Mutating a nanobody against a dinitrogenase cofactor biosynthesis protein

The target is a dinitrogenase iron-molybdenum cofactor biosynthesis protein from Thermoproteaceae: MKLTVIVDSENRVTGPGEGEYILIYEVNGDAVGLIGKEPNPALQAEMHRGLYALRRVKELGADSLIVSEIGRPGFNLAKSLNLKVYIVPEGVSADDAVKMVISGKVNVANAPTHEHGHHEHGLEFR

The starting binder is a 123-residue nanobody: QVQLVESGGGLAKPGGSLRLSCVATGTLSNIIQMGWYRQAPGKDRELVAEIFNTGSTRYADSVKGRFTISRDDAKNAVYLQMSDLKSEDTAVYYCNIEDVRNSAGGITFYDYWGQGTRVTVSS

A model of the two together, with the target as the first chain:
């Protein structure tokens, strides 16, 4: 199972449009390994930043995504991509977030955390 | 135990080209990132380019379109093809590698740095 986490520069969970990196974990039963890391493409987008992150996560072959929040547009895209979303509090370390998910302490999200997507610095372009 | 050996620096004219190479030797597990940084006299070290084991790359704005980073995982090597060189590219260039080791006790990140190779661009 391939599990991704959107994180800040200190490897702490963020929203999909705000984190610096995508971390990629391989999970096999109880075995957990970090197998990859890359820049989050959302950081180069002016609008719909979280959607760029979700598409890249799917391109990486992920089964699951850990973020601190997800809006309606992101949640709908995740559903269409068959991407399981887990919500973990912002600032939790990626390693701890992964442990929370694989131990069953966090269920797959069945609704967005809010109805509207986030926009960088309150500016909207297109 | 890990050593980074840089090569390919030297003197170039404006508009010229150089290719930097860096080869990692020693005990490495999973090199998730390889990159090049540079430091000009009196300035802070800055990222030039980096490449991840997913194939994703990132470049400083000042080098986009002129420099290309690549990696050869079979050789544990990273390369920087520098084209259209400018005087402001004059610096010491440092190779950087991030290696990840997974164990029962957790995940450990290791950063390694080369000693640097000088690039001088002047007419």

The site lies mostly on the target's strands and centers on the stretch from Gly33 to Pro39. This offers exposed backbone, hydrophobic Leu34, and charged Lys37 and Glu38, with the target's Glu20 and Tyr21 nearby. The binder's CDR3 loop covers Leu34, CDR1 meets Ile35 and Lys37, and CDR2 gathers around Glu38 and Pro39. Residues are numbered sequentially along each chain, not by an antibody scheme.

Every structure and every effect on binding here comes from computation rather than experiment. Each design is made from the best one so far, called the current lead, and compared with it.

1. The F52R mutant is expected to bind the target far less avidly than the starting binder. In CDR2, Phe52 rests against the target's Tyr21, Lys37, Glu38 and Pro39. With arginine there, the binder cannot be placed reliably. A positive charge beside the target's Lys37 may be unwelcome, but that is only an inference.

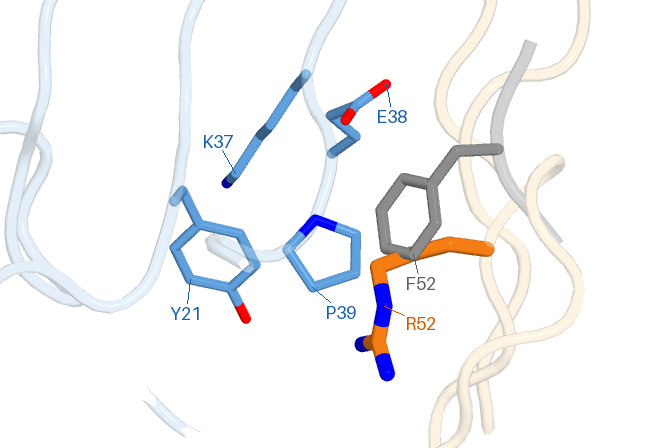
F52R beside target Tyr21, Lys37, Glu38 and Pro39, with the old side chain gray, the new one orange and target residues blue. These views use one predicted model apiece and draw its polar contacts as dashes; the text goes by what most predictions agree on, which may be fewer bonds.

2. For the F52N variant, predicted binding is far worse. Asparagine replaces the broad ring with a short polar amide, and again no dependable bound structure emerges. There are no new contacts to explain the loss, and the binder keeps Phe52.

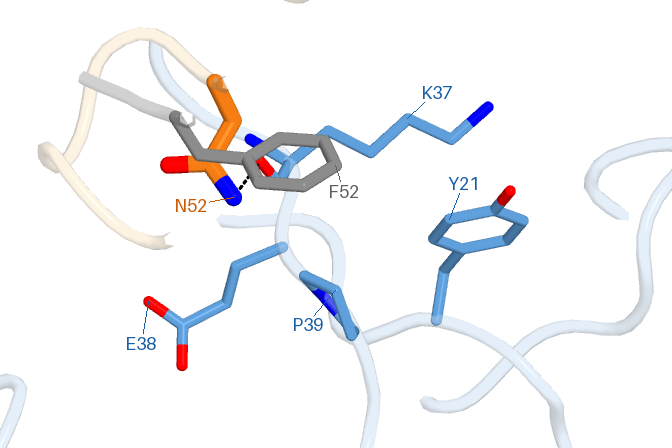
F52N beside target Tyr21, Lys37, Glu38 and Pro39.

3. The computed binding outcome for N102F, relative to the current lead, is a large loss. Asn102 in CDR3 lies against the target's Gly33 and hydrogen-bonds to the backbone of its Leu34. A phenylalanine side chain cannot make that bond and may be too bulky, though the mutant's placement is too uncertain to confirm this.

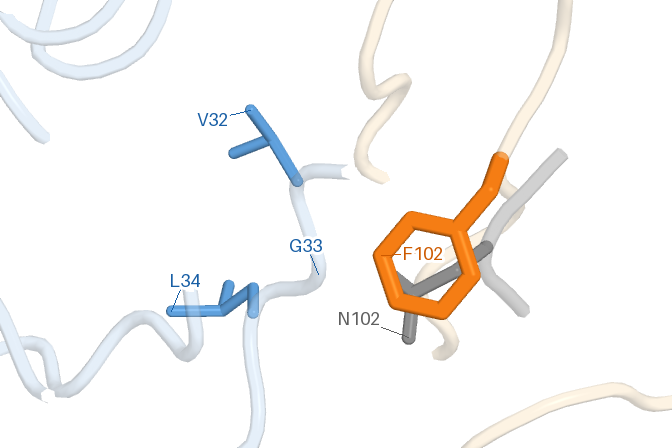
N102F near target Val32, Gly33 and Leu34.

4. Modeling suggests that, with F109Y, the binder gains affinity for the target. This CDR3 ring still sits against the target's Leu34, and its new hydroxyl forms a hydrogen bond with the target's Asp95. Adding a polar contact while preserving the hydrophobic one probably explains the gain. This design becomes the current lead.

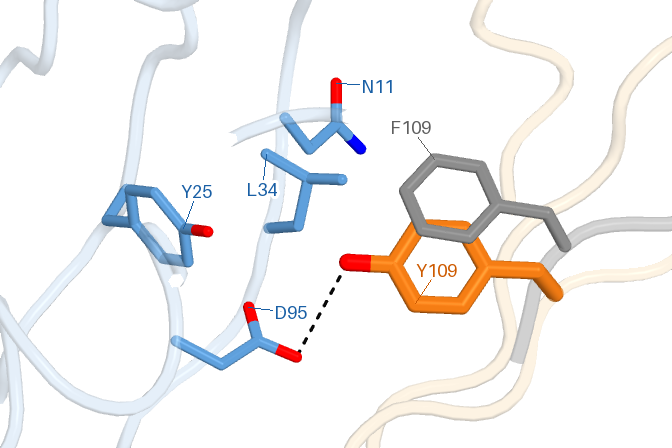
F109Y among target Asn11, Tyr25, Leu34 and Asp95.

5. When N30L+N53Y is introduced into the current lead, predicted binding is greatly weakened. In CDR1, position 30 trades a hydrogen bond to the target's Leu34 backbone for packing against its Ile35. In CDR2, Asn53 bonds to the Ile35 backbone, whereas Tyr53 only grazes that residue. The binder's Thr54 and Ser56 also lose their packing against target Glu38, suggesting a disturbed CDR2, but this design alone cannot separate the two mutations.

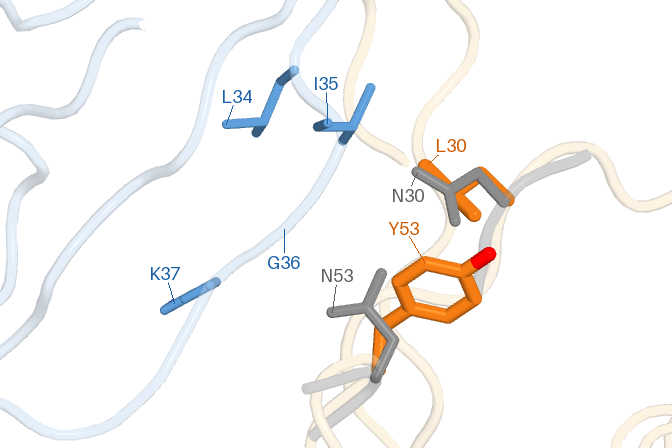
N30L+N53Y along target Leu34, Ile35, Gly36 and Lys37.

6. The F52Y mutant is expected to bind about as well as the current lead. Tyrosine covers the same target residues as phenylalanine: Tyr21, Lys37, Glu38 and Pro39. The binder's Gln33 picks up a hydrogen bond to target Lys37, with no evident benefit. The lead is unchanged.

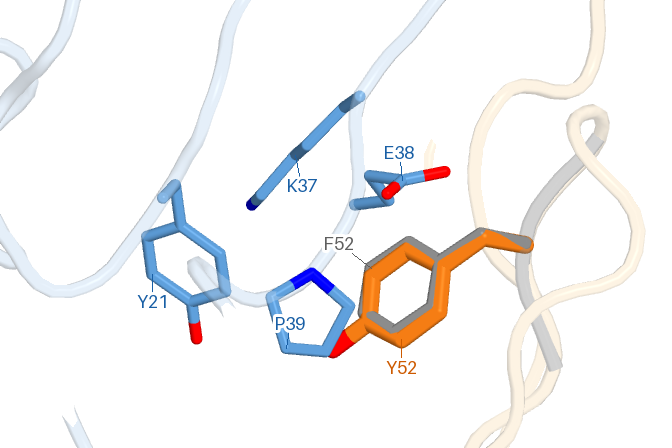
F52Y beside target Tyr21, Lys37, Glu38 and Pro39.

7. For the R58N+Y109D variant, the modeled interface binds far worse. Arg58 in CDR2 forms a salt bridge with target Glu20 and both hydrogen-bonds to and leans on target Tyr21. The shorter, neutral Asn58 merely brushes target Pro39. In CDR3, Asp109 gives up the target's Leu34 and Asp95 and hardly reaches its Asn11. Either set of lost contacts could contribute.

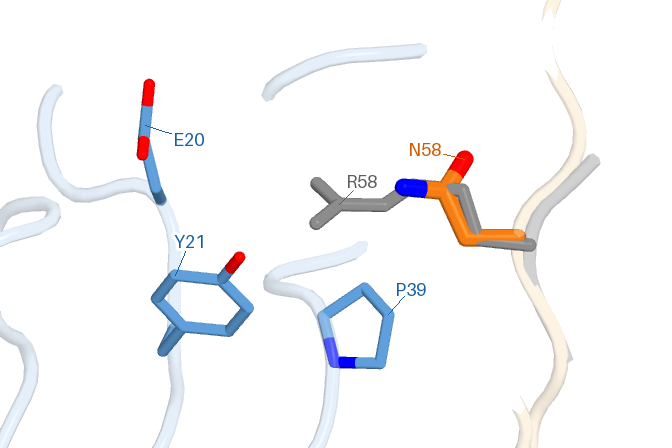
R58N near target Glu20, Tyr21 and Pro39.

8. The predicted binding outcome for R58G, against the current lead, is a loss. Glycine makes no lasting contact with the target, so the links to its Glu20 and Tyr21 disappear. This single mutation suggests that arginine's reach and positive charge are useful opposite the acidic Glu20.

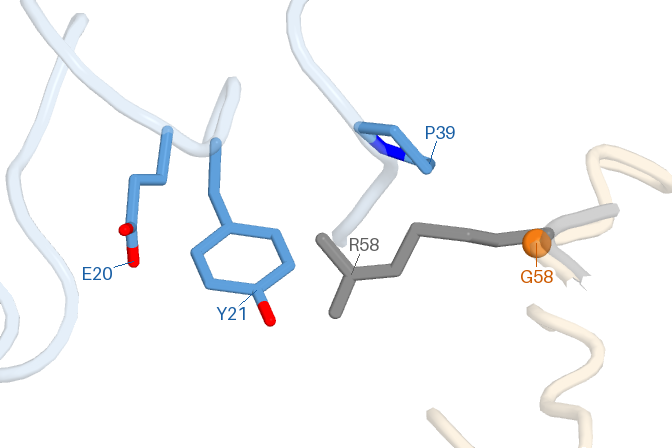
R58G near target Glu20, Tyr21 and Pro39.

9. Modeling suggests that, with N30L+F52Y, the binder gains affinity. Its Leu30 again exchanges a backbone hydrogen bond for hydrophobic contact with target Ile35. Its Tyr52 keeps the ring's contacts, and its Gln33 bonds to target Lys37. Since F52Y alone makes little difference, N30L appears to supply the gain, by itself or in concert with the tyrosine. That also makes N53Y the likelier liability in design 5. Both N30L and F52Y join F109Y in the current lead.

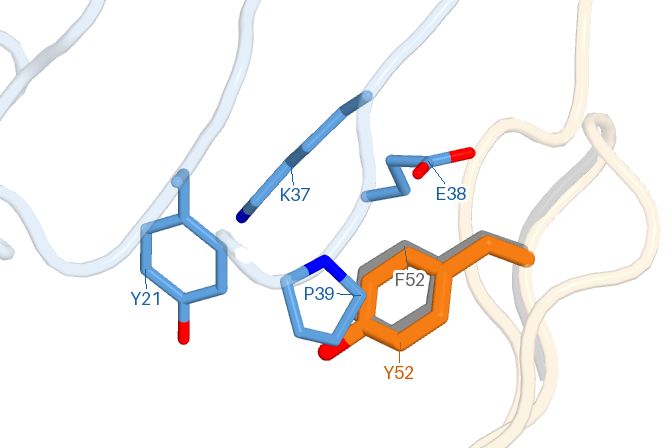
F52Y with target Tyr21, Lys37, Glu38 and Pro39.

10. When I32V is introduced into the current lead, predicted binding improves. Valine is one carbon smaller, and this CDR1 residue still rests on target Lys37. The binder's Asn53 gains a hydrogen bond to the Lys37 backbone, while its Gln33 and Ser56 lose theirs to target Lys37 and Glu38, respectively. The smaller side chain may let the loops settle better against the strand, though these mixed changes do not establish why. I32V is carried forward.

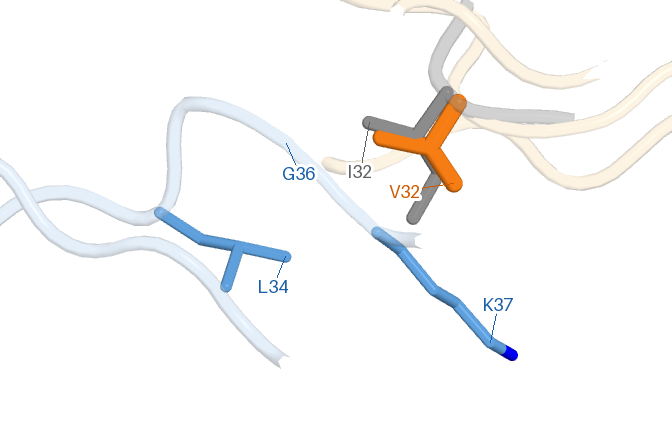
I32V beside target Leu34, Gly36 and Lys37.

11. The Y52S mutant is predicted to bind much as the current lead does. Serine gives up the ring's broad coverage but touches target Glu38 and hydrogen-bonds to the target's Lys37 backbone. The binder's Glu50 now engages target Tyr21 and Pro39, and its Val32 reaches target Gly36. Meanwhile, its Asn53 loses the bond to Lys37 and its Thr54 stops packing against Glu38. These changes seem to cancel, so a ring is not essential in this setting. The lead keeps Tyr52.

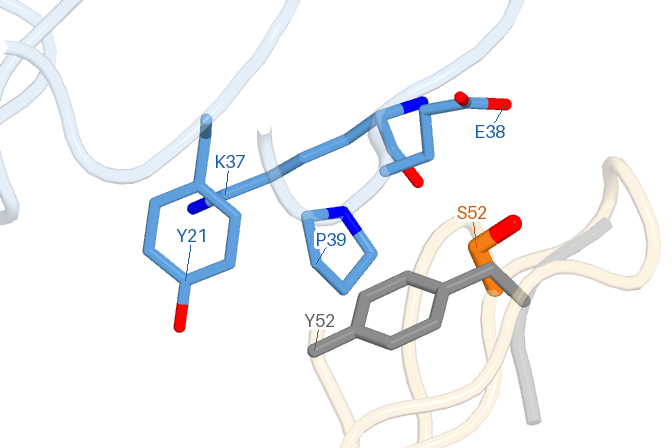
Y52S beside target Tyr21, Lys37, Glu38 and Pro39.

12. For the N53T+N102R variant, computed binding is far worse. The binder's Asn53 bonds to the target backbone at Ile35 and Lys37, but Thr53 keeps only the latter. Its Arg102 leaves the target's Gly33 and Leu34 to bond with the backbone of the target's Val32. Binder Arg58 and Ile107 also lose some packing, while binder Tyr109 gains contact with target Asn11. The asparagines may fit the strand's backbone better, but neither mutation is isolated.

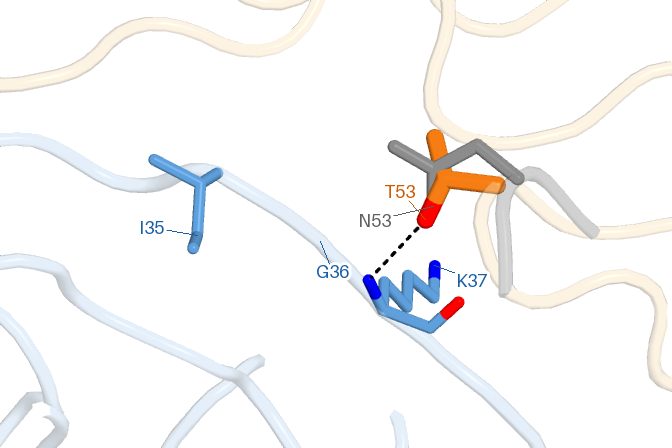
N53T along target Ile35, Gly36 and Lys37.

13. The modeled binding outcome for Y109M, compared with the current lead, is a loss. In this lead, binder Tyr109 lies against target Leu34, and its hydrogen bond goes to target Asn11 rather than Asp95. Methionine only skims Leu34 and Asn11. A flexible hydrophobic chain seems a poor substitute for a rigid ring with a polar tip.

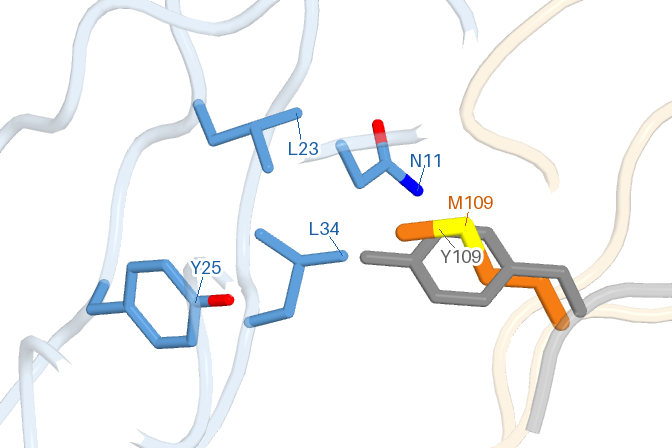
Y109M among target Asn11, Leu23, Tyr25 and Leu34.

14. Modeling suggests that, with V32E+N102M, the binder loses much of its affinity. In the lead, its Val32 touches target Lys37 and its Asn102 holds target Gly33 and Leu34. Glutamate might look like a natural partner for the lysine, but the double mutant has no trustworthy bound arrangement, so the cause remains unresolved.

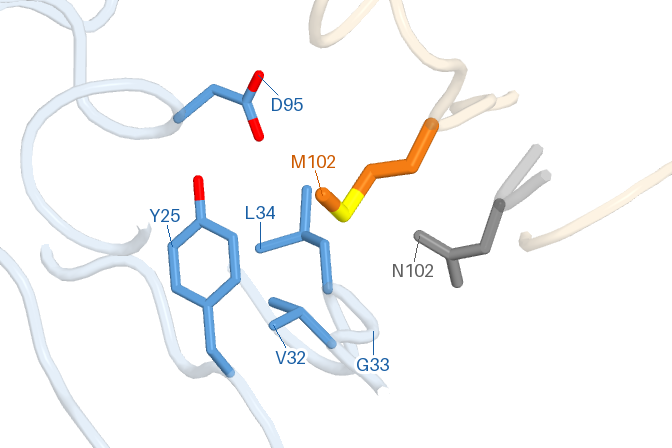
N102M near target Tyr25, Val32, Gly33, Leu34 and Asp95.

15. When L30F is introduced into the current lead, predicted binding is weakened. Phenylalanine contacts target Ile35 as leucine does, and binder Ser56 even regains a hydrogen bond to target Glu38. The contacts do not account for the loss, although leucine's smaller, branched shape may fit better.

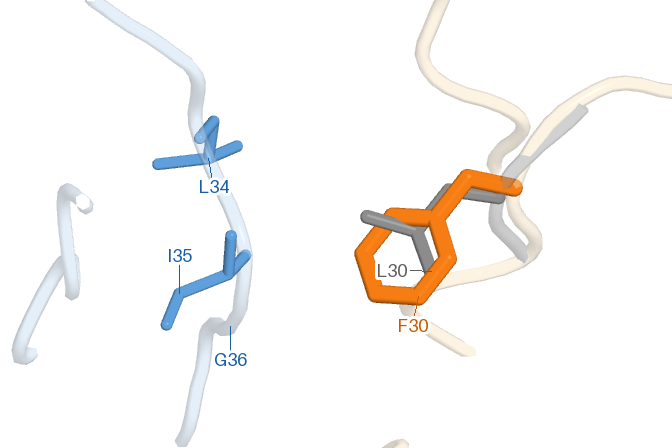
L30F beside target Leu34, Ile35 and Gly36.

16. The S56N+Y109V mutant is expected to bind far less avidly than the current lead. In CDR2, Asn56 keeps serine's contact with target Glu38 and adds a hydrogen bond to it. In CDR3, Val109 loses the bond to target Asn11 and scarcely reaches target Leu34. The binder's Val32 and Asn53 also let go of target Lys37. Removing the tyrosine is a plausible cause, given design 13, but S56N is not tested alone.

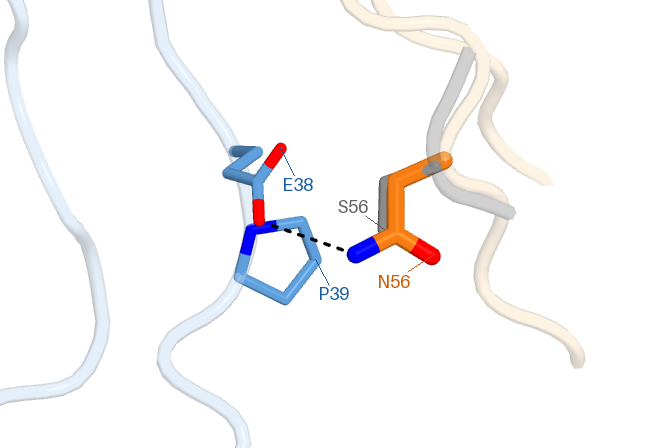
S56N beside target Glu38 and Pro39.

17. For the V32R variant, predicted binding is far worse. A compact hydrophobic residue against target Lys37 becomes a long, positively charged one, and the complex can no longer be modeled with confidence. Crowding and charge repulsion are both possible explanations.

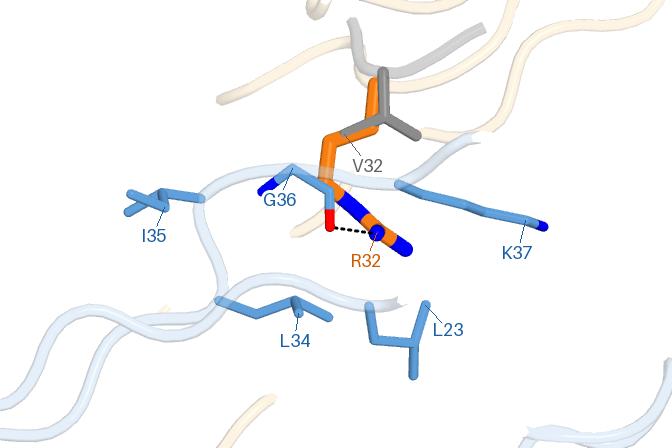
V32R near target Leu23, Leu34, Ile35, Gly36 and Lys37.

The best overall is design 10, which carries N30L+I32V+F52Y+F109Y. Its interface is modeled with confidence, and it is predicted to bind far better than the starting nanobody. Its sequence is: QVQLVESGGGLAKPGGSLRLSCVATGTLSLIVQMGWYRQAPGKDRELVAEIYNTGSTRYADSVKGRFTISRDDAKNAVYLQMSDLKSEDTAVYYCNIEDVRNSAGGITYYDYWGQGTRVTVSS

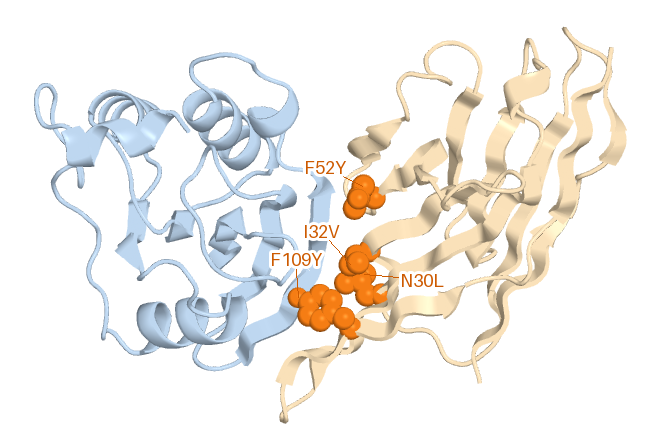
The final complex, with the target pale blue, the binder pale orange and the side chains that differ from the start as orange spheres.

The predictions favor a binder that combines hydrogen bonds to the target's exposed backbone with closely fitted packing on the side chains alongside. Binder Asn53 and Asn102 supply those bonds, to target Leu34, Ile35 and Lys37. For packing, the binder does best with leucine at 30 against Ile35, a small hydrophobic valine at 32 against Lys37, and tyrosine at 109, which covers Leu34 while reaching a polar partner. Binder Arg58 supplies a long, positive side chain for target Glu20. The salt bridge from binder Glu98 to target Lys37 is also present at the end, though its contribution is untested.

Binder position 52 accepts phenylalanine or tyrosine, and serine in the final design, but fares badly with arginine or asparagine in the starting one. The predictions also argue against arginine at 32, phenylalanine at 30 or 102, removing the side chain at 58, and giving up the ring at 109. Every design that replaces binder Asn53 or Asn102 fares far worse, although most carry a second mutation, so both are best retained.